# Side-chain swaps in a nanobody modelled against a bacterial Nif11 domain-containing protein

The target was a bacterial Nif11 domain-containing protein, of which the sequence used may represent a single domain. The site examined was a helical surface combining acidic, aromatic and aliphatic side chains.

Target sequence: MLIQEILTKTGESTQSIVREHLMLQGFAKQSRYQAECALFEKKYGCTLDQFKQQLSVKEQENFVAEDDLLDWEYASAALEWWNDCLKSLRHVA

The binder was a 118-residue nanobody (VHH), whose starting form could not be placed on the target with confidence.

Starting sequence: QVQLVEYGGGSVQAGGYLRLSCVASGSDFLLYNMGWYRQAPGKERELVASITYRRDTNYADSVKGRFTISRDNAKNTVYLQMNSLKPEDTAVYYCAARLFIEDVYDYWGQGTQVTVSS

This is the structural model for those sequences.
Amino acid sequence: MLIQEILTKTGESTQSIVREHLMLQGFAKQSRYQAECALFEKKYGCTLDQFKQQLSVKEQENFVAEDDLLDWEYASAALEWWNDCLKSLRHVA
Amino acid sequence: QVQLVEYGGGSVQAGGYLRLSCVASGSDFLLYNMGWYRQAPGKERELVASITYRRDTNYADSVKGRFTISRDNAKNTVYLQMNSLKPEDTAVYYCAARLFIEDVYDYWGQGTQVTVSS
């Protein structure tokens, strides 16, 4: 039995299956990156924007904080990307 | 969408050096893993070097020890320093970007010609 025959017999569309897969992936990624951002907020006691401001005005290097800034910025940007992806997927008729 | 523009190509004698740069426009440069590919006439495009958002690098065996990839996220720019150039390095060099490591490279620059004379 071909995959297309299965889709026809179950009443599923390729677009609907792809949408559901992407939503499940999106929820998993959202959860991961939310947790990473929360861990950095707890570690530093501030928001990412405040953390950036603190590092930009200090003259002395802090290698641990600078490495964490890279990871925190990535997690924040990735979270925003997946949030937008999920928003778009919810509006697909 | 990201747009990529390469700079720094040209002609050089064997043993010389060139530095390529690739400037990315658009948002989300931070999320992209970046790479340099090259294509000689009549050959398939091949990976030369790649760099992740955390600056983890990978190199083709043919260029290890001679080429160095780096990135400057503040300038939305990735670089390829090419030392000890050989005639075999002659190709069009393309900057490429992919979102997340599992994806195929989705965005490509127009390419810049590198010619290494004997």

All structures and binding outcomes described here were computed, and none was measured. Each candidate was made from, and compared with, the best design at that point, called the parent. Residues were numbered sequentially along each chain, without an antibody numbering scheme. Every swap was in one of the nanobody's binding loops, CDR1 to CDR3.

## 1. p.Tyr53Phe and p.Arg98Lys

Combining p.Tyr53Phe in CDR2 with p.Arg98Lys in CDR3 gave a poorer predicted binder than the starting design. One swap removed a hydroxyl, and the other kept a positive charge on a smaller group. Neither design had a reliable placement, so contacts could not explain the decline. Both swaps were dropped.

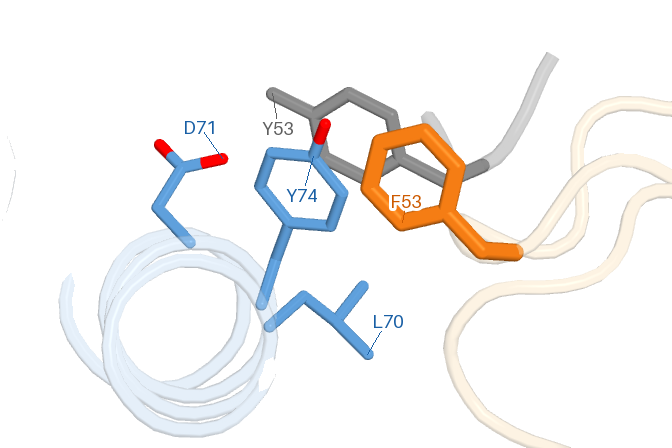
The p.Tyr53Phe swap with target Leu70, Asp71 and Tyr74, showing the old side chain in gray, the new one in orange and target residues in blue. These views use one predicted model apiece and draw its polar contacts as dashes; some don't hold up in repeat predictions, and the text doesn't count them.

## 2. p.Leu30Gln and p.Arg55Ile

With p.Leu30Gln in CDR1 and p.Arg55Ile in CDR2, the nanobody was less likely to bind, by the model. Position 30 became polar, while position 55 lost its charge. The binding arrangement remained uncertain, and the effects of the swaps could not be separated. The starting design stayed as the parent.

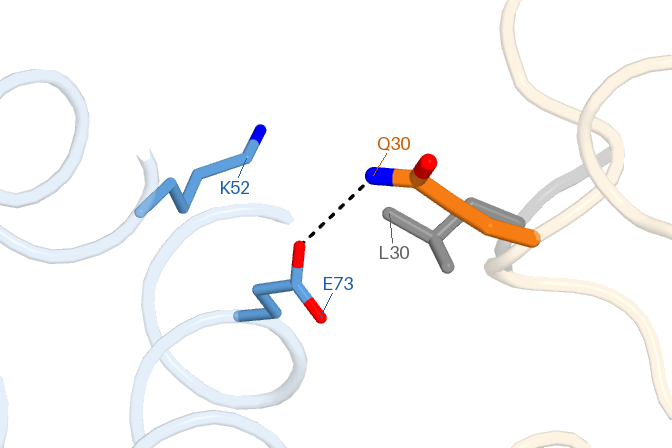
The p.Leu30Gln swap with target Lys52 and Glu73, with the old binder laid onto the new pose.

## 3. p.Leu30Ile

The CDR1 swap p.Leu30Ile produced a better predicted binder. Where the leucine version had no dependable placement, Ile30 now rested against target Glu73. Leucine and isoleucine are equally large and both nonpolar, so the gain probably came from shape: isoleucine branches closer to the backbone, which may have suited the helix surface or steadied the loop. This candidate became the parent.

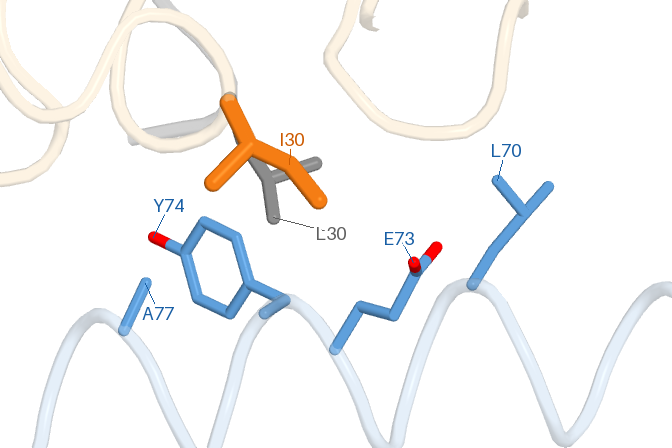
The p.Leu30Ile swap with target Leu70, Glu73, Tyr74 and Ala77.

## 4. p.Asp28Asn

After p.Asp28Asn, also in CDR1, the model rated the nanobody more likely to bind. Asp28 had held a negative charge close to that of target Glu80. The neutral, similarly sized Asn28 only grazed target Ala77, Glu80 and Trp81. Relief of charge repulsion was therefore a more plausible cause than new packing. The swap was carried forward.

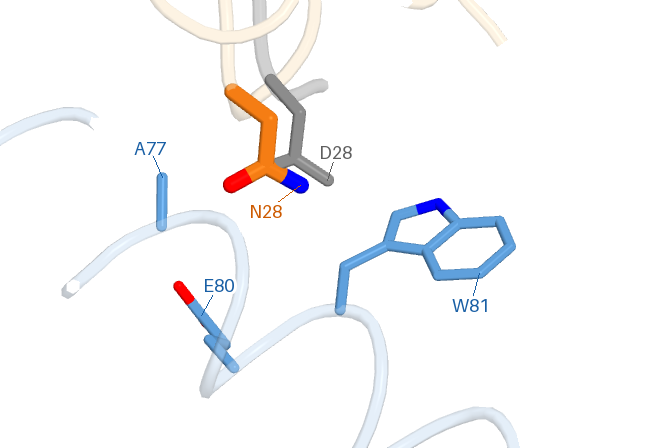
The p.Asp28Asn swap with target Ala77, Glu80 and Trp81.

## 5. p.Arg54Lys and p.Leu99Phe

A better predicted binder resulted from p.Arg54Lys in CDR2 together with p.Leu99Phe in CDR3. Like the arginine, Lys54 formed salt bridges with target Asp67 and Asp71 and lay against Leu70 and Asp71. Phe99 took over the leucine's contact with target Trp81, while the nanobody's Leu31 lost touch with that residue.

An aromatic ring may have matched the broad tryptophan surface better, but the contacts changed little and neither swap was tested alone. Both were kept.

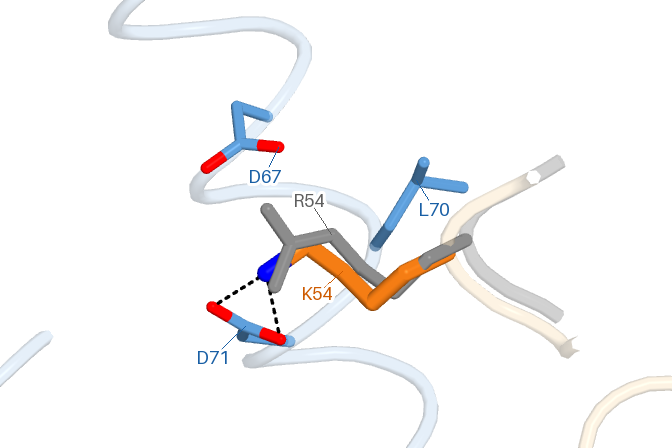
The p.Arg54Lys swap with target Asp67, Leu70 and Asp71.

## 6. p.Ile101Thr

The candidate carrying p.Ile101Thr in CDR3 was about as likely to bind as its parent, by the model. Ile101 had touched target Trp81 and Trp82, whereas the smaller, more polar threonine reached only Trp81. This suggested that contact with Trp82 from this position mattered little. Ile101 was retained.

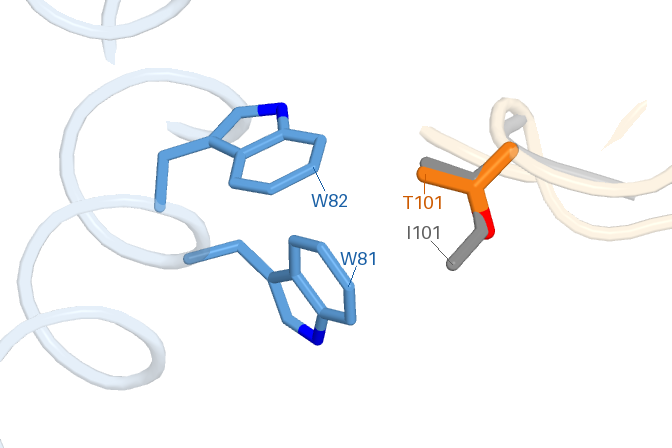
The p.Ile101Thr swap with target Trp81 and Trp82.

## 7. p.Ile30Arg and p.Ile101Thr

Pairing p.Ile30Arg with p.Ile101Thr yielded a far poorer predicted binder. In the parent, Ile30 had sat against target Glu73 and Tyr74, and Ile101 against Trp81 and Trp82. The candidate could no longer be positioned reliably. Since p.Ile101Thr alone had made little difference to this parent, suspicion fell on the long, charged arginine replacing a compact nonpolar residue. Neither swap was kept.

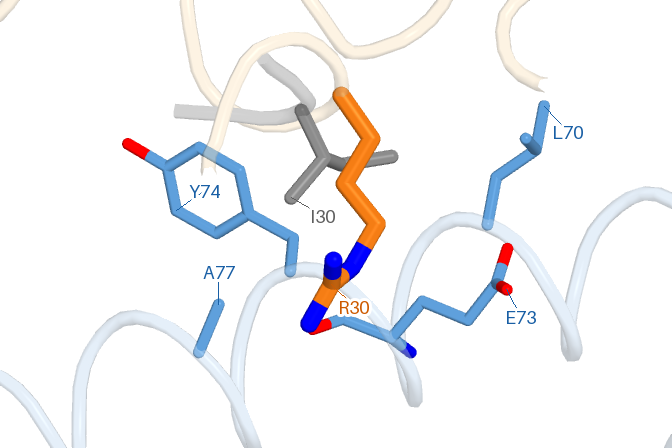
The p.Ile30Arg swap with target Leu70, Glu73, Tyr74 and Ala77, with the variant laid onto the earlier design's pose.

## 8. p.Tyr53Phe

On its own, p.Tyr53Phe left the predicted likelihood of binding essentially unchanged. Tyr53 had contacted target Leu70 and Tyr74 and made a hydrogen bond to Asp71. Phe53, lacking the hydroxyl, kept only the Tyr74 contact. The ring thus appeared to supply most of what this position contributed. The parent kept its tyrosine.

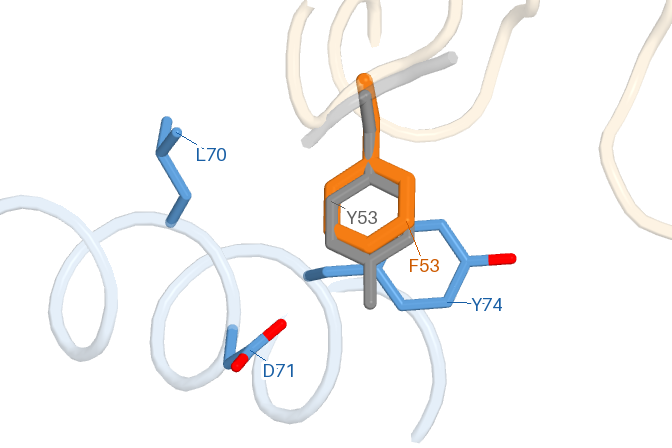
The p.Tyr53Phe swap with target Leu70, Asp71 and Tyr74.

## 9. p.Tyr53Gly and p.Asp103Ser

The swaps p.Tyr53Gly in CDR2 and p.Asp103Ser in CDR3 made the nanobody less likely to bind, by the model. Gly53 lost the tyrosine's contacts with target Leu70 and Asp71 and only brushed Tyr74. The neighbouring Lys54 gained contact with Tyr74 but gave up its packing with Leu70 and Asp71 and its salt bridge to Asp71.

Position 103 had no persistent target contact in either form. Removing the ring, which may also have supported Lys54, was the likelier cause, although it was not isolated. The pair was discarded.

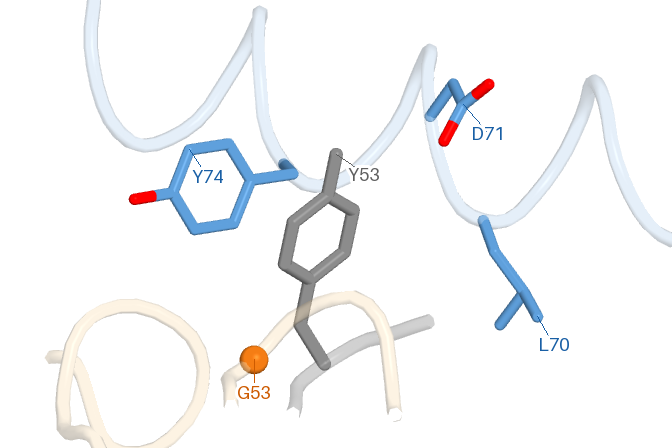
The p.Tyr53Gly swap with target Leu70, Asp71 and Tyr74.

## 10. p.Leu31Met and p.Lys54Tyr

Introducing p.Leu31Met in CDR1 and p.Lys54Tyr in CDR2 gave a much poorer predicted binder. Leu31 had nestled against target Tyr74, Ala77 and Ala78, and Lys54 had paired with Asp67 and Asp71. With both replaced, the model found no convincing arrangement. Tyrosine could not offer the aspartates a positive charge, and flexible methionine may have fitted less snugly than leucine. Either could have been responsible, and both were dropped.

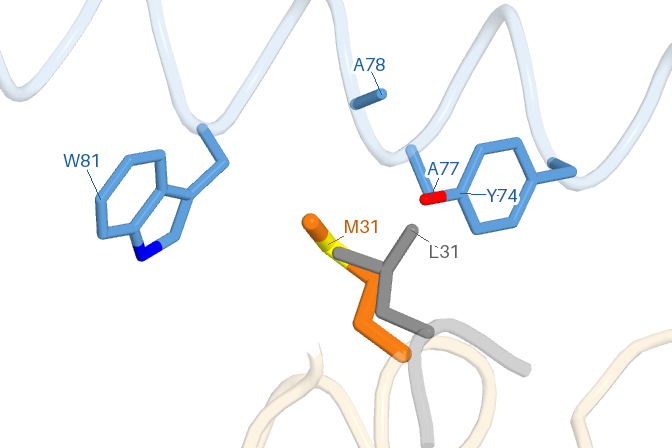
The p.Leu31Met swap with target Tyr74, Ala77, Ala78 and Trp81.

## 11. p.Asn33Thr and p.Val104Thr

The candidate with p.Asn33Thr in CDR1 and p.Val104Thr in CDR3 was more likely to bind, by the model. Neither nanobody position touched the target consistently before or after, so contacts did not account for the gain. An indirect effect on loop shape was possible, but could not be assigned to either threonine. Both entered the new parent.

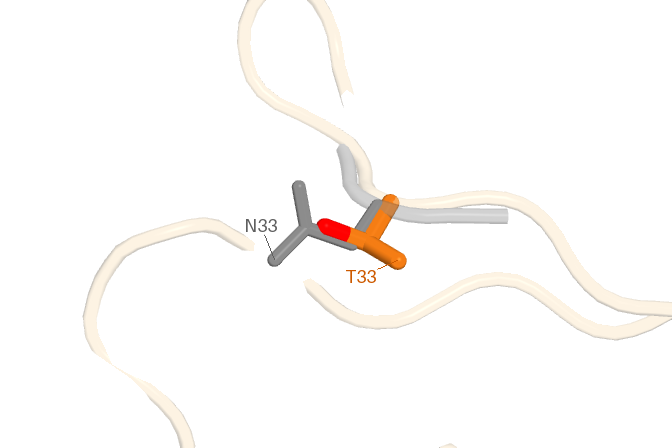
The p.Asn33Thr swap, with no target residue close enough to be drawn.

## 12. p.Leu31Ile and p.Tyr53Phe

Together, p.Leu31Ile and p.Tyr53Phe left the nanobody far less likely to bind, by the model. Ile31 kept the leucine's contacts with target Tyr74 and Ala77 but not Ala78. Phe53 remained against Tyr74, without the Leu70 contact or the hydrogen bond to Asp71.

An earlier parent had tolerated p.Tyr53Phe, which pointed towards position 31. Branching near the backbone may have fitted poorly over the target's small alanines, although the same change had helped at position 30. The parent was unchanged.

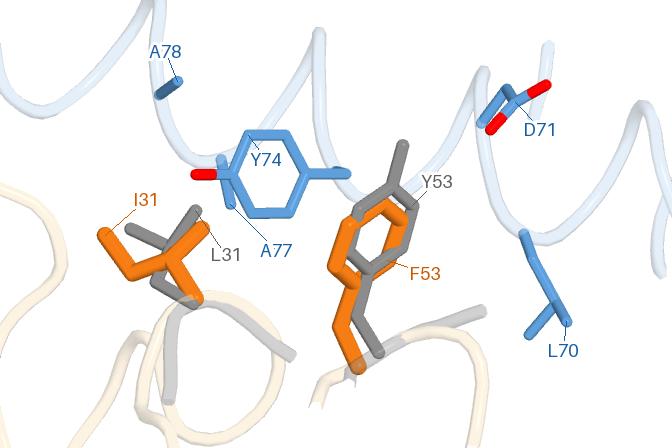
The p.Leu31Ile and p.Tyr53Phe swaps with target Leu70, Asp71, Tyr74, Ala77 and Ala78.

## 13. p.Tyr53Phe

Applied alone to the current parent, p.Tyr53Phe gave a comparable predicted binder. The ring maintained contact with target Leu70 and Tyr74, losing only the hydrogen bond to Asp71. That bond again seemed dispensable, and the result implicated p.Leu31Ile, alone or in combination, in the decline of candidate 12. Tyr53 stayed.

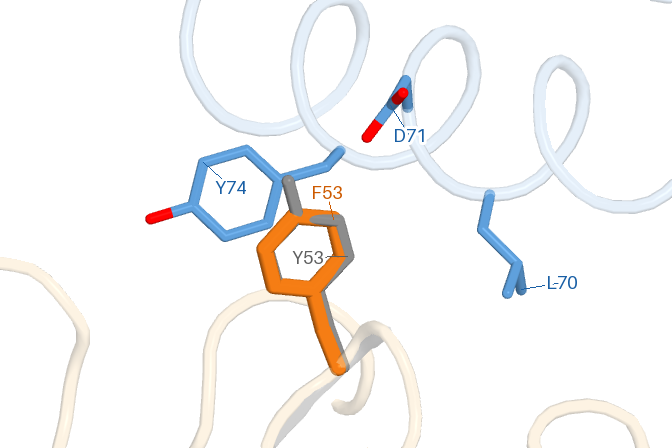
The p.Tyr53Phe swap with target Leu70, Asp71 and Tyr74.

## 14. p.Ile30Lys and p.Tyr53Ile

A far poorer predicted binder emerged from p.Ile30Lys with p.Tyr53Ile. Lys30 traded the isoleucine's packing with target Glu73 and Tyr74 for a salt bridge to Glu73. Ile53 touched Tyr74 but no longer Leu70 or Asp71.

The nanobody also shifted on the helix. Its Leu31 left target Ala77 and Ala78 and met Glu73, its Lys54 moved its packing from Asp71 to Asp67, and its Phe99 reached Tyr74. The new charge pair apparently could not offset the disturbed fit, though the swaps' separate roles were unresolved. Neither was retained.

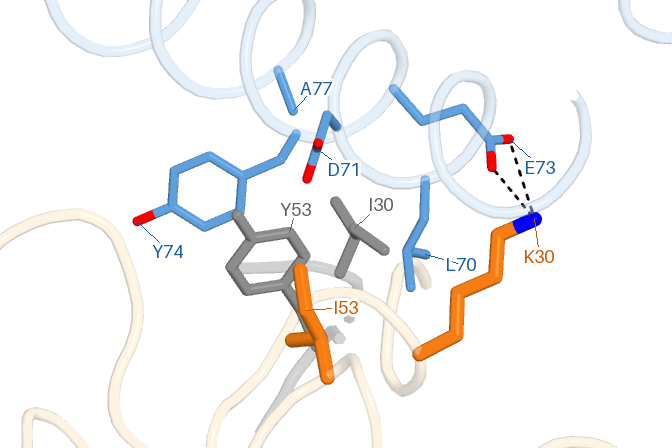
The p.Tyr53Ile and p.Ile30Lys swaps with target Leu70, Asp71, Glu73, Tyr74 and Ala77.

## 15. p.Ile30Asn

By the model, p.Ile30Asn made binding much less likely. The polar asparagine lost contact with target Tyr74 and only skimmed Glu73. The nanobody's Leu31 came away from Tyr74, Ala77 and Ala78 and settled against Glu73, while its Phe100 gained contact with Ala77. Ile30 therefore seemed to hold its neighbour in place as well as making contacts itself. The swap was dropped.

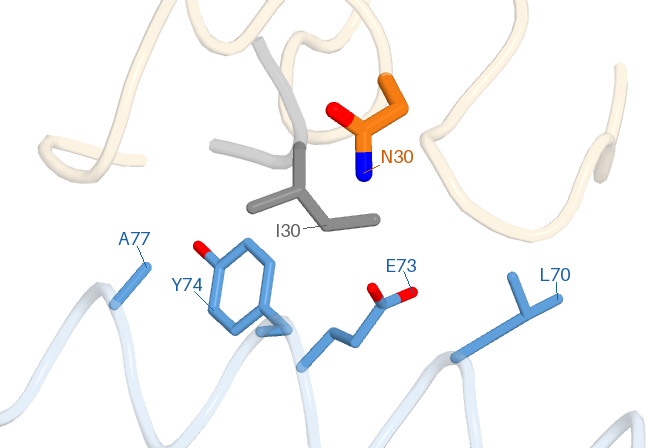
The p.Ile30Asn swap with target Leu70, Glu73, Tyr74 and Ala77.

## 16. p.Ile101Thr

In this parent, p.Ile101Thr gave neither a better nor a poorer predicted binder. Ile101 had touched only target Trp81, whereas Thr101 reached Trp81 and Trp82, and the nanobody's Phe100 gained contact with target Tyr33. The Trp82 contact had gone the opposite way in candidate 6 with the same outcome, suggesting a tolerant position. Ile101 remained.

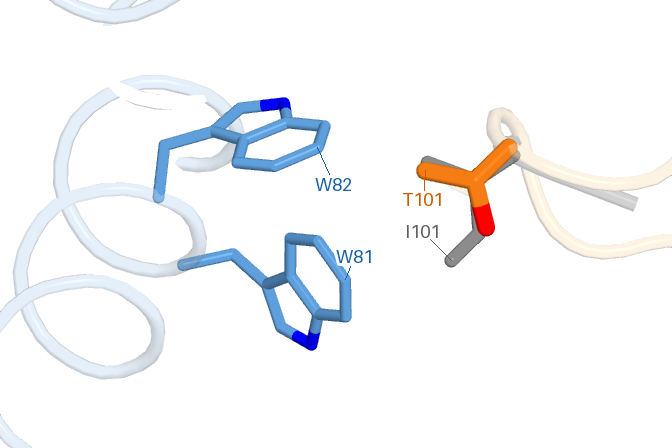
The p.Ile101Thr swap with target Trp81 and Trp82.

## 17. p.Ile30Arg

The single swap p.Ile30Arg resulted in a markedly poorer predicted binder. Arg30 formed a salt bridge with target Glu73 in place of the isoleucine's packing with Glu73 and Tyr74. Elsewhere, the nanobody's Leu31 lost target Ala78 and its Ile101 lost Trp81. Close nonpolar fit evidently counted for more here than charge pairing, consistent with candidates 7 and 14. The swap was not kept.

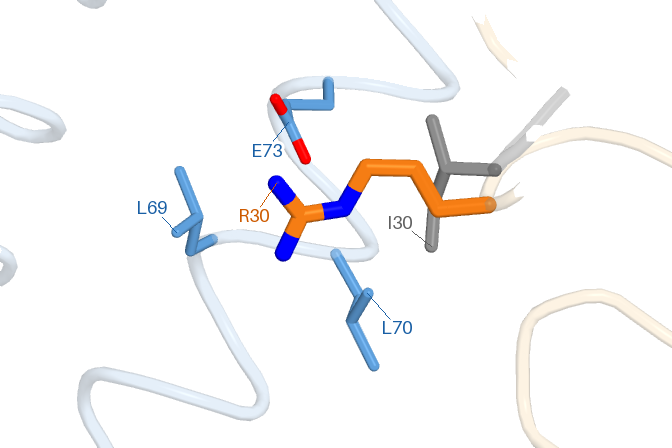
The p.Ile30Arg swap with target Leu69, Leu70 and Glu73, with the old binder laid onto the new pose.

## Final design and the target's preferences

Candidate 11 was the best overall, a far better predicted binder than the starting design, with a confidently modelled interface. It carried p.Asp28Asn, p.Leu30Ile, p.Asn33Thr, p.Arg54Lys, p.Leu99Phe and p.Val104Thr.

Final sequence: QVQLVEYGGGSVQAGGYLRLSCVASGSNFILYTMGWYRQAPGKERELVASITYKRDTNYADSVKGRFTISRDNAKNTVYLQMNSLKPEDTAVYYCAARFFIEDTYDYWGQGTQVTVSS

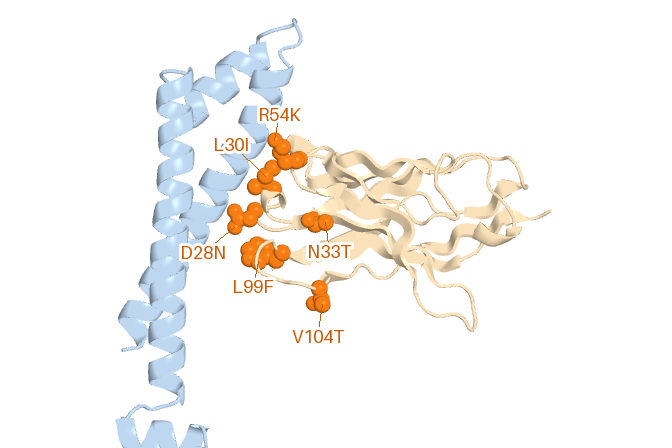
The whole final complex, with the target in pale blue, the binder in pale orange and side chains that differ from the start as orange spheres.

In CDR1, the predictions favored closely fitting nonpolar side chains: Ile30 against target Glu73 and Tyr74, and Leu31 against Tyr74, Ala77 and Ala78. In CDR2, they favored an aromatic ring at position 53, either tyrosine or phenylalanine, beside target Leu70 and Tyr74. They were also consistent with a need for positive charge at position 54, facing target Asp67 and Asp71.

CDR3 covered the target's tryptophans. Its Phe99 and Ile101 met Trp81, and its Phe100, which was never varied, spanned Tyr74, Ala78, Trp81 and Trp82. Position 101 accepted threonine, and the benefit of the paired threonines at nanobody positions 33 and 104 remained unexplained.

The predictions argued against a negative charge at position 28, near target Glu80, and against polar or charged residues at position 30, even those able to pair with Glu73. On the weaker evidence of combined swaps, they also favored leaving Leu31, the ring at position 53 and the charge at position 54 intact.